User: Which surface of the target does this antibody Fv cover? The target is a Lachnospiraceae protein containing a Spo0A (sporulation initiation factor) C-terminal domain.

Target: MREKNIYEKIAEKYNTTPEEVRREMQIAIDTGFDNPDPAVQEEWKKMTLKGERPTPEEVINYAVKKTKRKIKI

Starting design: VH: QVQLVESGGGVVQPGRSLRLSCAASGFIFMVSNMHWVRQAPGKGLEWVAVILAAIDQTYSVDSVKGRFTISRDNSKNTLFLQMNSLRAEDTAVYYCAKDTSQGGRSLAFDVWGQGTTVTVSS VL: QSVLTQPPSVSAAPGQKVTISCSGSSSNIGRYSVSWYQQLPGTAPKLLIYDNNQRPSGIPDRFSGSKSGTSTTLGITGLQTGDEADYYCGTLDSKLWSLVFGGGTKLTVL

Computed backbone of the complex, before any changes:
């Protein structure tokens, strides 16, 4: 039995599918990315993005890196 | 069924504090951006604050900066608004709202609670 | 005073059509998508239109939205007495760095 990924873990908690979790993440990311507040935009700029807009995977990677950086500091 | 239920409103004197709660059910709360919107008696809607899910950032309207703090507890599917140094001008019905899951690069509020009333008077 | 200007009130007879305007600027309506909300007396707002002209599930097609330049319009056809409500436009604003609503329009069905 392989370890569940983050989408599978959230899907179990909310009694839904991993696909639905990922879809809802992307919607919230897209809405939040368009937020005009300068402090919010500066936080988005700290992410490494392949394209023009963040993906759920990129947001998760950012959150992991931010947690490790806090611990190190 | 998707539901937001606010609580914690009341009548308080100026300078006092209140903490509002919003219980969420029927949607994936922990990945959703959440907002507070208020409406003074006989007036229109005023956006108050947002807490983003993805980047753990908040921001608020200038009139409440330094006084109000939006926060969330994902383990309890609960949104909060800590209101300090309350003023008469803060008298309003306070709604919690979820921004849309319909997609797009726009902001819309597709789910609203029924509101909780805050009255600040001597 | 909102940066989005709506008429304070509009009225029309049952069965007729009404439009509600919302005027803004290049920092808001001219830049971002618009949403519209209905607030029936004594109730919370309800989303009617998002992304300028899209209806959520359950909103009848007699409600429509459009946008041109820095203005947006909510259209309501086949007016019913149950449509008496306050109506708000909403959008982001890049200069205020916040979400803004119009001042609201009271619709009376005579």
């Amino acid at each position: 039995m392989r370890e569940k990924n983050i989408y599978e873990k959230i899907a179990e908690k909310y009694n839904t599918t991993p696909e639905e979790v990922r879809r809802e993440m992307q919607i919230a990311i897209d809405t939040g990315f368009d937020n005009p507040d300068p402090a919010v935009q500066e936080e988005w700029k700290k992410m490494t993005l392949k394209g023009e807009r963040p993906t759920p995977e990129e947001v998760i990677n950012y959150a992991v890196k931010k947690t490790k950086r806090k611990i190190k500091i | 069924q998707v539901q937001l239920v606010e609580s914690g409103g009341g009548v308080v004197q100026p300078g006092r504090s209140l903490r509002l709660s919003c219980a969420a059910s029927g949607f994936i709360f922990m990945v959703s951006n959440m907002h507070w919107v208020r409406q003074a008696p006989g007036k229109g809607l005023e956006w108050v604050a947002v807490i983003l899910a993805a980047i753990d950032q908040t921001y608020s309207v200038d009139s409440v900066k330094g006084r109000f703090t939006i926060s969330r507890d994902n383990s309890k599917n609960t949104l909060f608004l800590q209101m300090n140094s309350l003023r008469a001008e803060d008298t309003a019905v306070y709604y919690c709202a979820k921004d849309t899951s319909q997609g797009g690069r726009s902001l819309a509020f597709d789910v609203w609670g029924q509101g909780t009333t805050v009255t600040v008077s001597s | 005073q909102s940066v989005l200007t709506q008429p304070p009130s509009v009225s029309a007879a049952p069965g007729q059509k009404v439009t509600i305007s919302c005027s803004g600027s290049s920092s808001n309506i001219g830049r971002y998508s618009v949403s519209w909300y209905q607030q029936l007396p004594g109730t919370a707002p309800k989303l009617l239109i998002y992304d300028n002209n899209q209806r959520p599930s359950g909103i009848p097609d007699r409600f429509s939205g459009s946008k041109s330049g820095t203005s947006t319009t909510l259209g309501i056809t086949g007016l019913q007495t149950g449509d008496e409500a306050d109506y708000y436009c909403g959008t982001l604003d890049s200069k205020l760095w916040s979400l803004v609503f119009g001042g609201g329009t009271k619709l009376t069905v005579l």

Reply: It covers a largely helical surface and a loop running from Asn35 to Asp37. Every structure and binding outcome here is predicted, not measured. HC and LC mark the binder's heavy and light chains, and numbering is sequential along each chain.

In CDR-H1, HC Ile28, Met30 and Val31 lie against a patch that includes target Tyr14, Glu24 and Met25, while HC Asn33 meets target Ala28. CDR-H2 covers target Gly32, Val40, Glu43, Trp44 and Val59. CDR-H3 reaches target Thr31 and Asp34, and CDR-L3 rests on target Pro36 and Pro38.

User: How would you characterise the impact of HC M30S/V31K on the bound state?

Reply: The bound state is predicted to be strongly destabilised. In the starting design, HC Met30 packs against target Ile10 and Tyr14, with a backbone hydrogen bond to the latter, and HC Val31 contacts target Glu24 and Met25. The variant cannot be placed reliably. Serine removes hydrophobic surface and lysine puts a long, charged chain where a compact one sits, so either could be responsible. The starting design remains the template, the design that further mutations are made on.

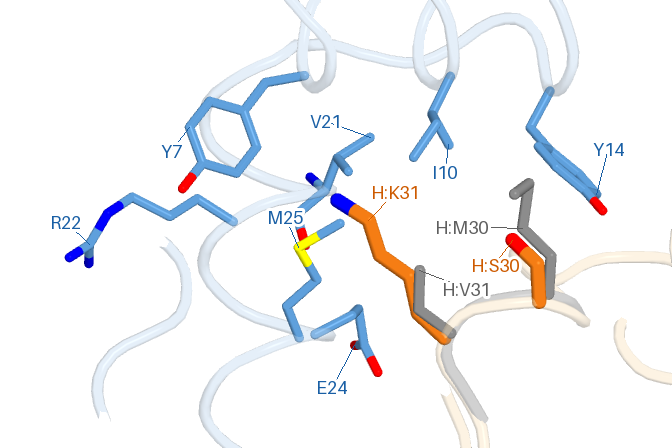
HC M30S/V31K is laid onto the earlier pose near target Ile10, Tyr14, Glu24 and Met25, with old side chains gray, new ones orange and target residues blue. These views use one predicted model apiece and draw its polar contacts as dashes; the text follows the consensus of the predictions, so the two can differ.

User: Quick sanity check on HC R105Y: gain, loss, or wash?

Reply: A large predicted loss. HC Arg105 in CDR-H3 lies against target Asp34, and with tyrosine no dependable binding mode emerges. A flexible, positive side chain plausibly suits that acidic neighbour better than a neutral ring does.

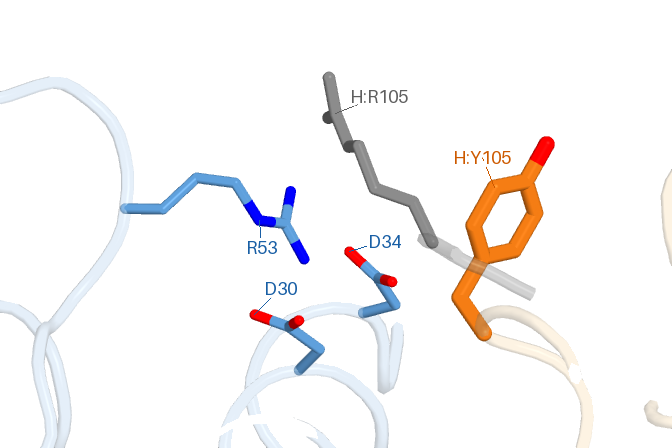
HC R105Y is shown with target Asp30, Asp34 and Arg53.

User: Would HC Q57L hurt how this binder sticks to the target?

Reply: No, it's predicted to help, actually. HC Gln57 in CDR-H2 contacts target Glu43, and leucine keeps that contact while adding target Val40. A nonpolar side chain probably makes a better partner for the valine and can still lie along the glutamate's carbon stem. This variant becomes the template.

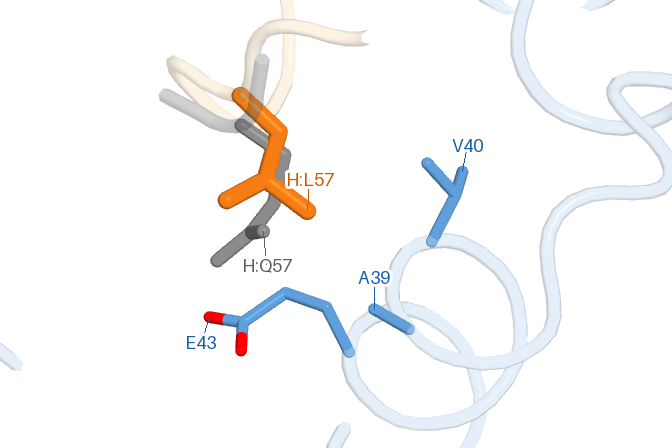
HC Q57L is shown with target Ala39, Val40 and Glu43.

User: What does HC M30Y/A54F/G103D do to the bound state?

Reply: It is heavily destabilised in the prediction. In the template, HC Met30 sits on target Ile10 and Tyr14, HC Ala54 meets target Val59, and HC Gly103 grazes target Ile27. The variant's placement is uncertain. The new rings may crowd the interface, or aspartate may be unwelcome beside isoleucine, but the effects cannot be separated.

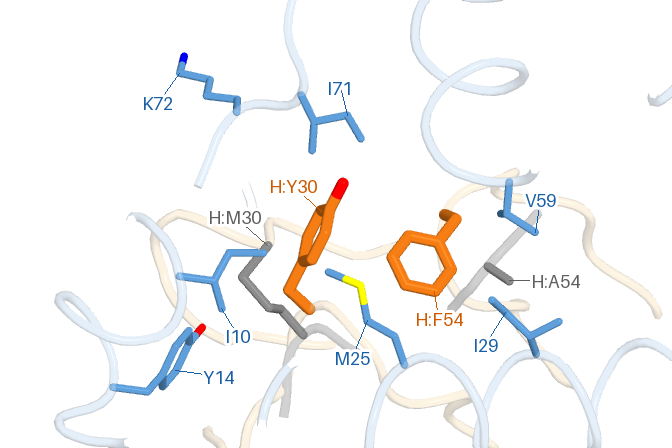
HC M30Y and A54F are shown with target Ile10, Tyr14, Met25, Ile29 and Val59.

User: Is HC N33I a gain, a loss, or a wash?

Reply: A loss, and predicted to be a big one. In this template, HC Asn33 packs against target Ala28 and hydrogen bonds to its backbone and to target Thr31. Isoleucine is similar in size, but its side chain can make neither bond, which may be why no convincing complex forms.

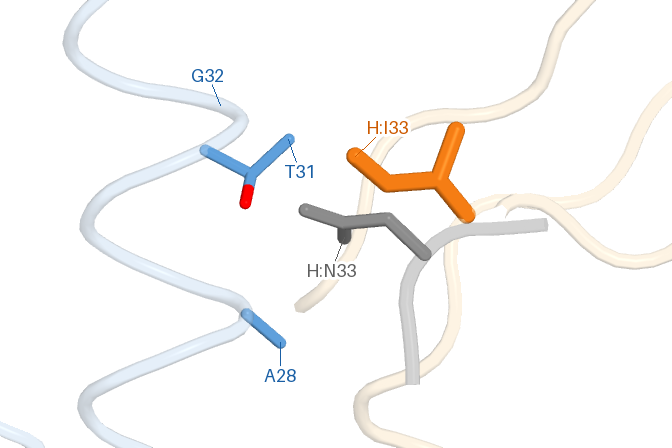
HC N33I is shown with target Ala28, Thr31 and Gly32.

User: Would HC F29L/N33S/V50Y hurt binding?

Reply: Yes, it's predicted to hurt badly. HC Phe29 only brushes target Tyr14, as HC Val50 does target Asn35, whereas HC Asn33 supplies hydrogen bonds. With no trustworthy pose, the cause stays open. Serine may be too short to make those bonds, and the other mutations could disturb the binder's own packing.

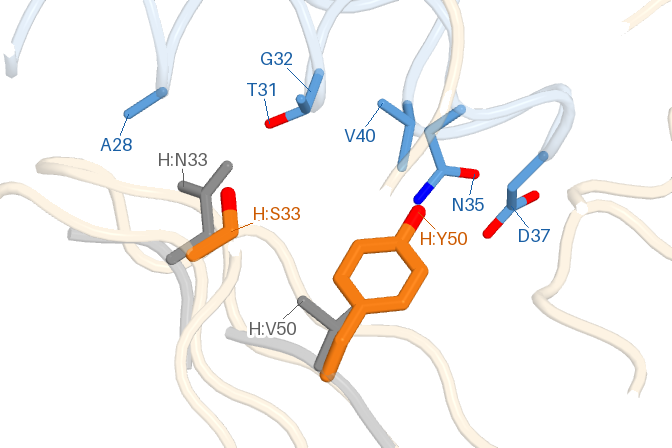
HC N33S and V50Y are laid onto the earlier pose near target Ala28, Thr31, Asn35 and Asp37.

User: How would you characterise the bound state with HC F29L/M30S?

Reply: It is modelled as greatly destabilised, with no clear docking arrangement. Serine is unlikely to reproduce the packing of HC Met30 on target Ile10 and Tyr14. HC Phe29 hardly contacts the target, but its ring may support CDR-H1 from within, so neither mutation can be blamed alone.

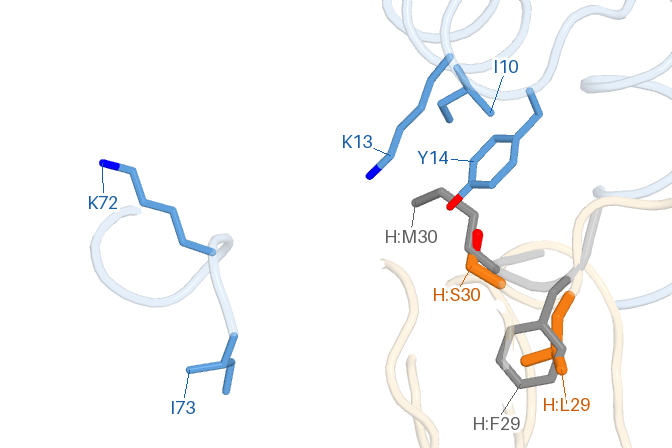
HC F29L/M30S is shown with target Ile10, Lys13, Tyr14 and Ile73.

User: Quick check on HC I28L/M30Y/N33L: gain, loss, or wash?

Reply: A severe predicted loss. HC Ile28 fits among target Tyr14, Thr16, Glu20, Val21 and Glu24, and leucine branches differently. Meanwhile, a rigid ring replaces flexible HC Met30, and HC Asn33 loses its hydrogen-bonding amide. Any of these could matter, and the new contacts are too uncertain to read.

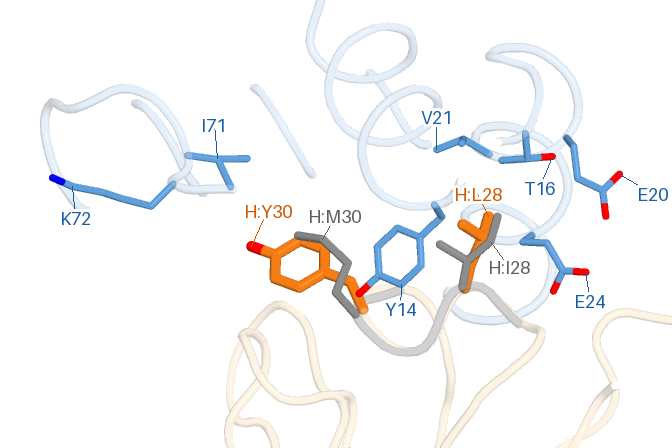
HC I28L and M30Y are laid onto the earlier pose near target Tyr14, Glu20, Val21 and Glu24.

User: Would LC S94V weaken the hold on the target?

Reply: Yes, it's predicted to. LC Ser94 in CDR-L3 lightly touches target Pro36, and valine packs against it more fully. That looks favourable, so the contacts do not explain the result. The template still carries only HC Q57L.

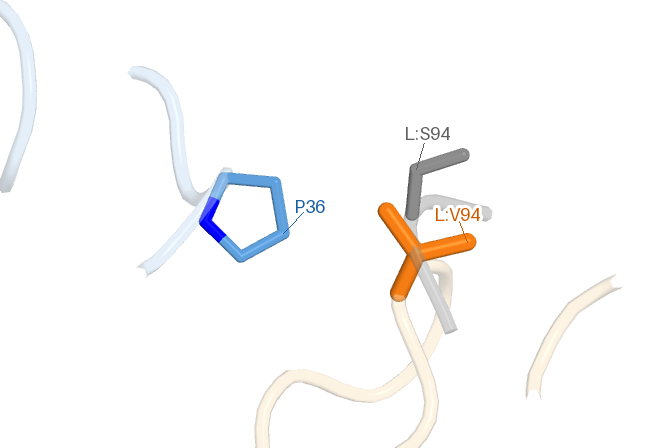
LC S94V is shown with target Pro36.

User: How does HC I55L with LC W97S affect the bound state?

Reply: The bound state is predicted to be stabilised. HC Ile55 contacts target Glu43 and Trp44, while leucine keeps Glu43 and trades Trp44 for Tyr62 and Ala63. LC Trp97 packs against target Asp37 and Pro38, which serine only skims. Leucine's shape may fit the helical surface better, though the mutations are not tested separately. Both go into the template.

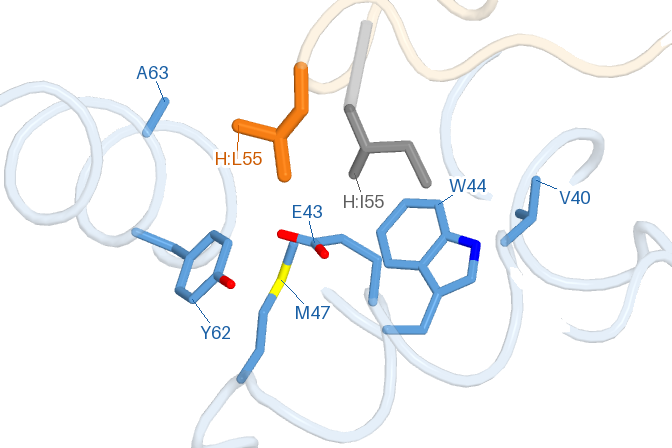
HC I55L is shown with target Glu43, Trp44, Tyr62 and Ala63.

User: And HC N33I on this template: gain, loss, or wash?

Reply: A large predicted loss again. HC Asn33 still contacts target Ala28 and bonds to its backbone, and isoleucine leaves the binder without a settled position. The same result in both backgrounds suggests that this stretch of target backbone needs a polar partner.

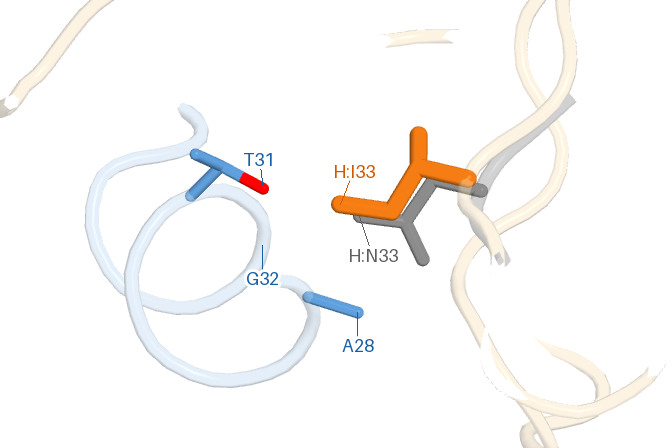
HC N33I is laid onto the earlier pose near target Ala28, Thr31 and Gly32.

User: Would HC G103W hurt how the binder sticks?

Reply: No, the prediction shows no real effect. Tryptophan, like glycine, makes only glancing contact with target Ile27, although nearby HC Ser101 gains packing against target Glu24. This CDR-H3 position seems to have room for a large ring without making use of it. The template keeps glycine.

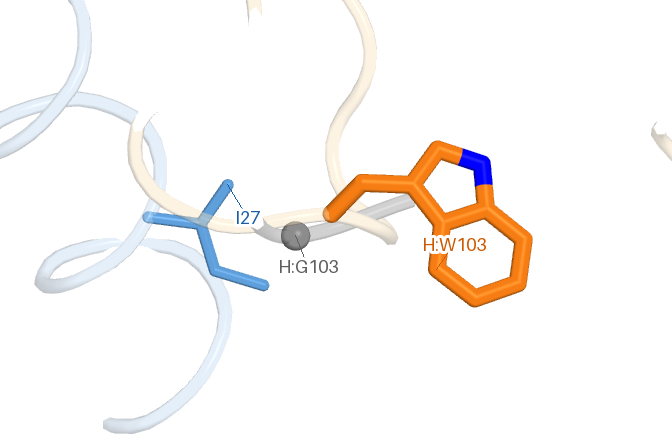
HC G103W is shown with target Ile27.

User: What is the impact of HC L57I/D99A with LC S97W on the bound state?

Reply: It is computed to be strongly destabilised. HC Ile57 keeps leucine's contacts with target Val40 and Glu43, HC Ala99 loses aspartate's faint touch on target Thr31, and LC Trp97 packs along target Pro36 to Pro38. Elsewhere, HC Ser101 gains a backbone hydrogen bond to target Arg23, but HC Met30 loses its packing on target Ile73, as HC Asn77 does on target Tyr14. The binder may shift as a whole, though these contacts do not clearly account for so large a drop.

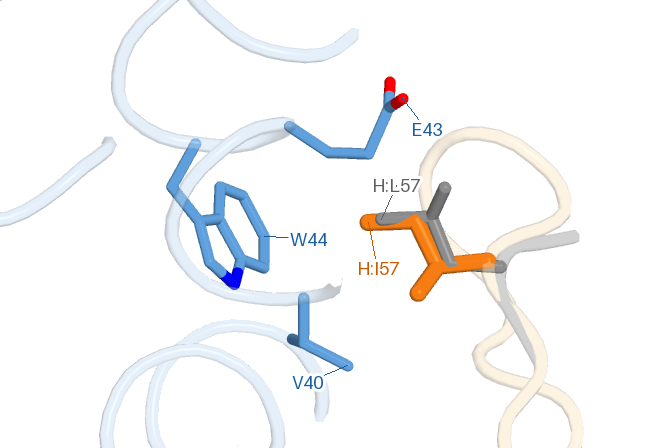
HC L57I is shown with target Val40, Glu43 and Trp44.

User: Gain, loss, or wash for HC S101E?

Reply: A heavy predicted loss. HC Ser101 sits just within reach of target Arg23, Glu24 and Ile27, and the glutamate variant has no reliable pose. Its extra length may not fit, and its charge could repel target Glu24.

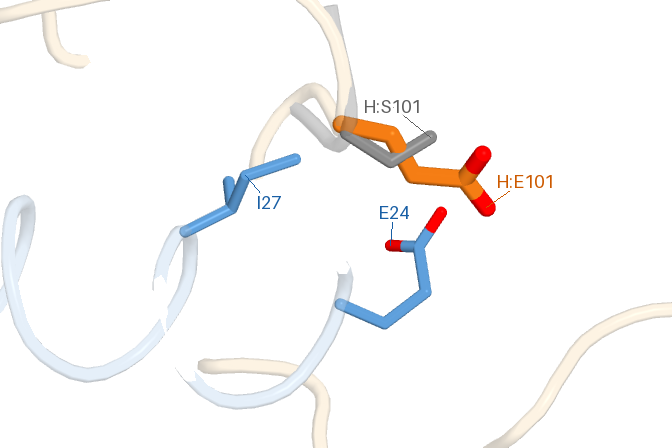
HC S101E is shown with target Glu24 and Ile27.

User: Would HC M30S/A54L/D99A hurt binding?

Reply: No, it's expected to help. HC Ala54 contacts target Trp44 in this template, whereas leucine reaches a hydrophobic cluster of target Met25, Ile29 and Val59. HC Ser30 keeps methionine's contact with target Ile73 but gives up Ile10 and Tyr14, and HC Ala99 loses the marginal contact with target Thr31. HC Leu55 also gains target Met47 and Val59, and HC Ser101 gains target Glu24.

Burying leucine in that cluster plausibly outweighs the lost contacts, but this variant alone cannot assign credit. It does show that HC Met30 is replaceable in this setting. All three mutations join the template.

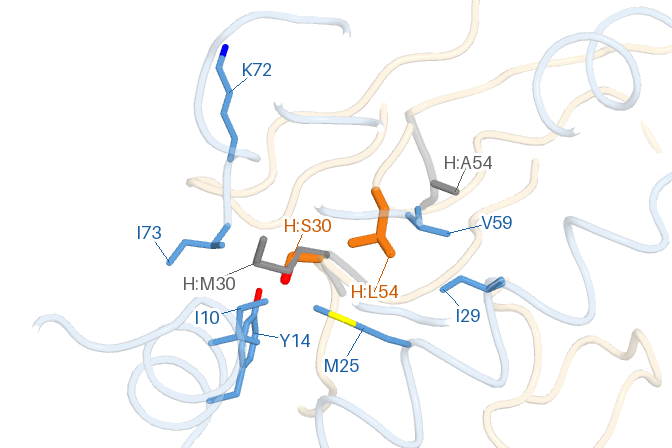
HC M30S and A54L are shown with target Tyr14, Met25, Ile29, Val59 and Ile73.

User: How would you characterise the impact of LC S97G?

Reply: The predicted bound state is essentially unaltered. LC Ser97 skims target Pro36, Asp37 and Pro38, and glycine stays loosely against the first two. The serine side chain appears to contribute little, and the template is unchanged.

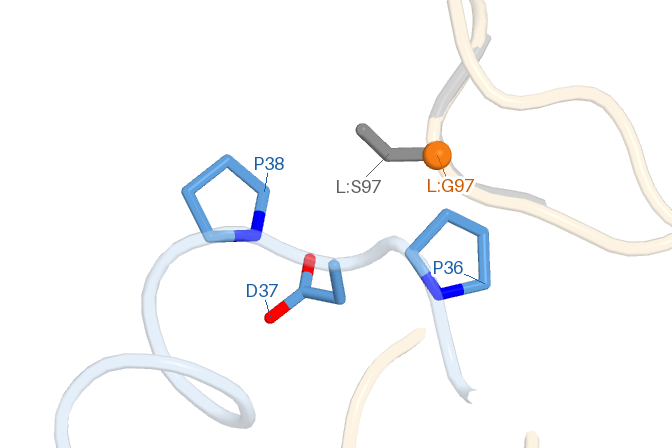
LC S97G is shown with target Pro36, Asp37 and Pro38.

User: Quick sanity check on HC L54A: gain, loss, or wash?

Reply: A predicted loss. Alanine gives up target Met25, Ile29 and Val59 and contacts target Trp44 instead. Because only this position changes, the result supports a contribution from HC Leu54 itself, probably through filling hydrophobic space that a methyl group cannot. Leucine stays.

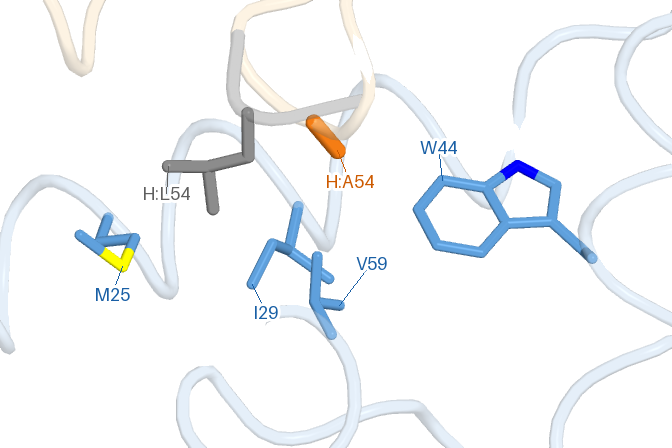
HC L54A is shown with target Met25, Ile29, Trp44 and Val59.

User: Which design ranks highest, and what does this target want from a binder?

Reply: The best carries HC M30S/A54L/I55L/Q57L/D99A and LC W97S. It is predicted to bind far better than the starting design, with a confidently modelled interface.

Final design: VH: QVQLVESGGGVVQPGRSLRLSCAASGFIFSVSNMHWVRQAPGKGLEWVAVILALLDLTYSVDSVKGRFTISRDNSKNTLFLQMNSLRAEDTAVYYCAKATSQGGRSLAFDVWGQGTTVTVSS VL: QSVLTQPPSVSAAPGQKVTISCSGSSSNIGRYSVSWYQQLPGTAPKLLIYDNNQRPSGIPDRFSGSKSGTSTTLGITGLQTGDEADYYCGTLDSKLSSLVFGGGTKLTVL

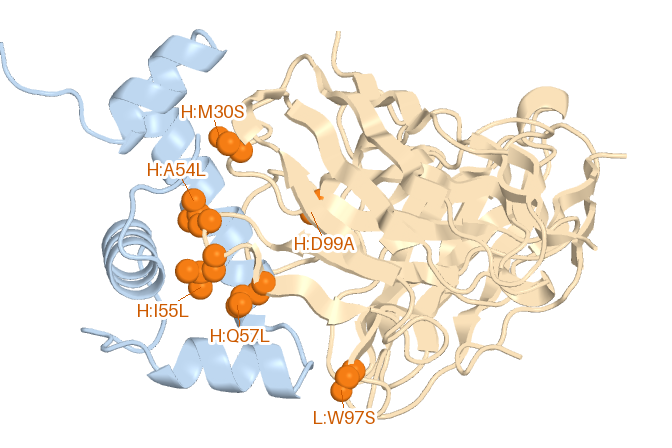
The whole final complex is shown with the target pale blue, the binder pale orange and side chains that differ from the start as orange spheres.

The predictions favour an aliphatic CDR-H2: HC Leu54 against target Met25, Ile29 and Val59, HC Leu55 against target Met47, Val59, Tyr62 and Ala63, and HC Leu57 against target Val40 and Glu43. Single mutations support the leucines at HC 54 and 57, while the evidence for HC 55 comes from a pair.

They also favour specific polar partners. HC Asn33 hydrogen bonds to target Thr31 and the backbone of Ala28, and HC Arg105 forms a salt bridge with target Asp34 despite lying near target Arg53. HC Ile28 and Val31 provide compact nonpolar packing around target Glu24, though neither is varied alone.

The changes to avoid, on these predictions, are isoleucine at HC 33, tyrosine at HC 105, glutamate at HC 101 and, less severely, valine at LC 94. Bulk at HC 103 brings no clear benefit, and a small residue suffices at LC 97. Added hydrophobic surface is favoured where CDR-H2 meets the target's helices, rather than at these lightly touching edges.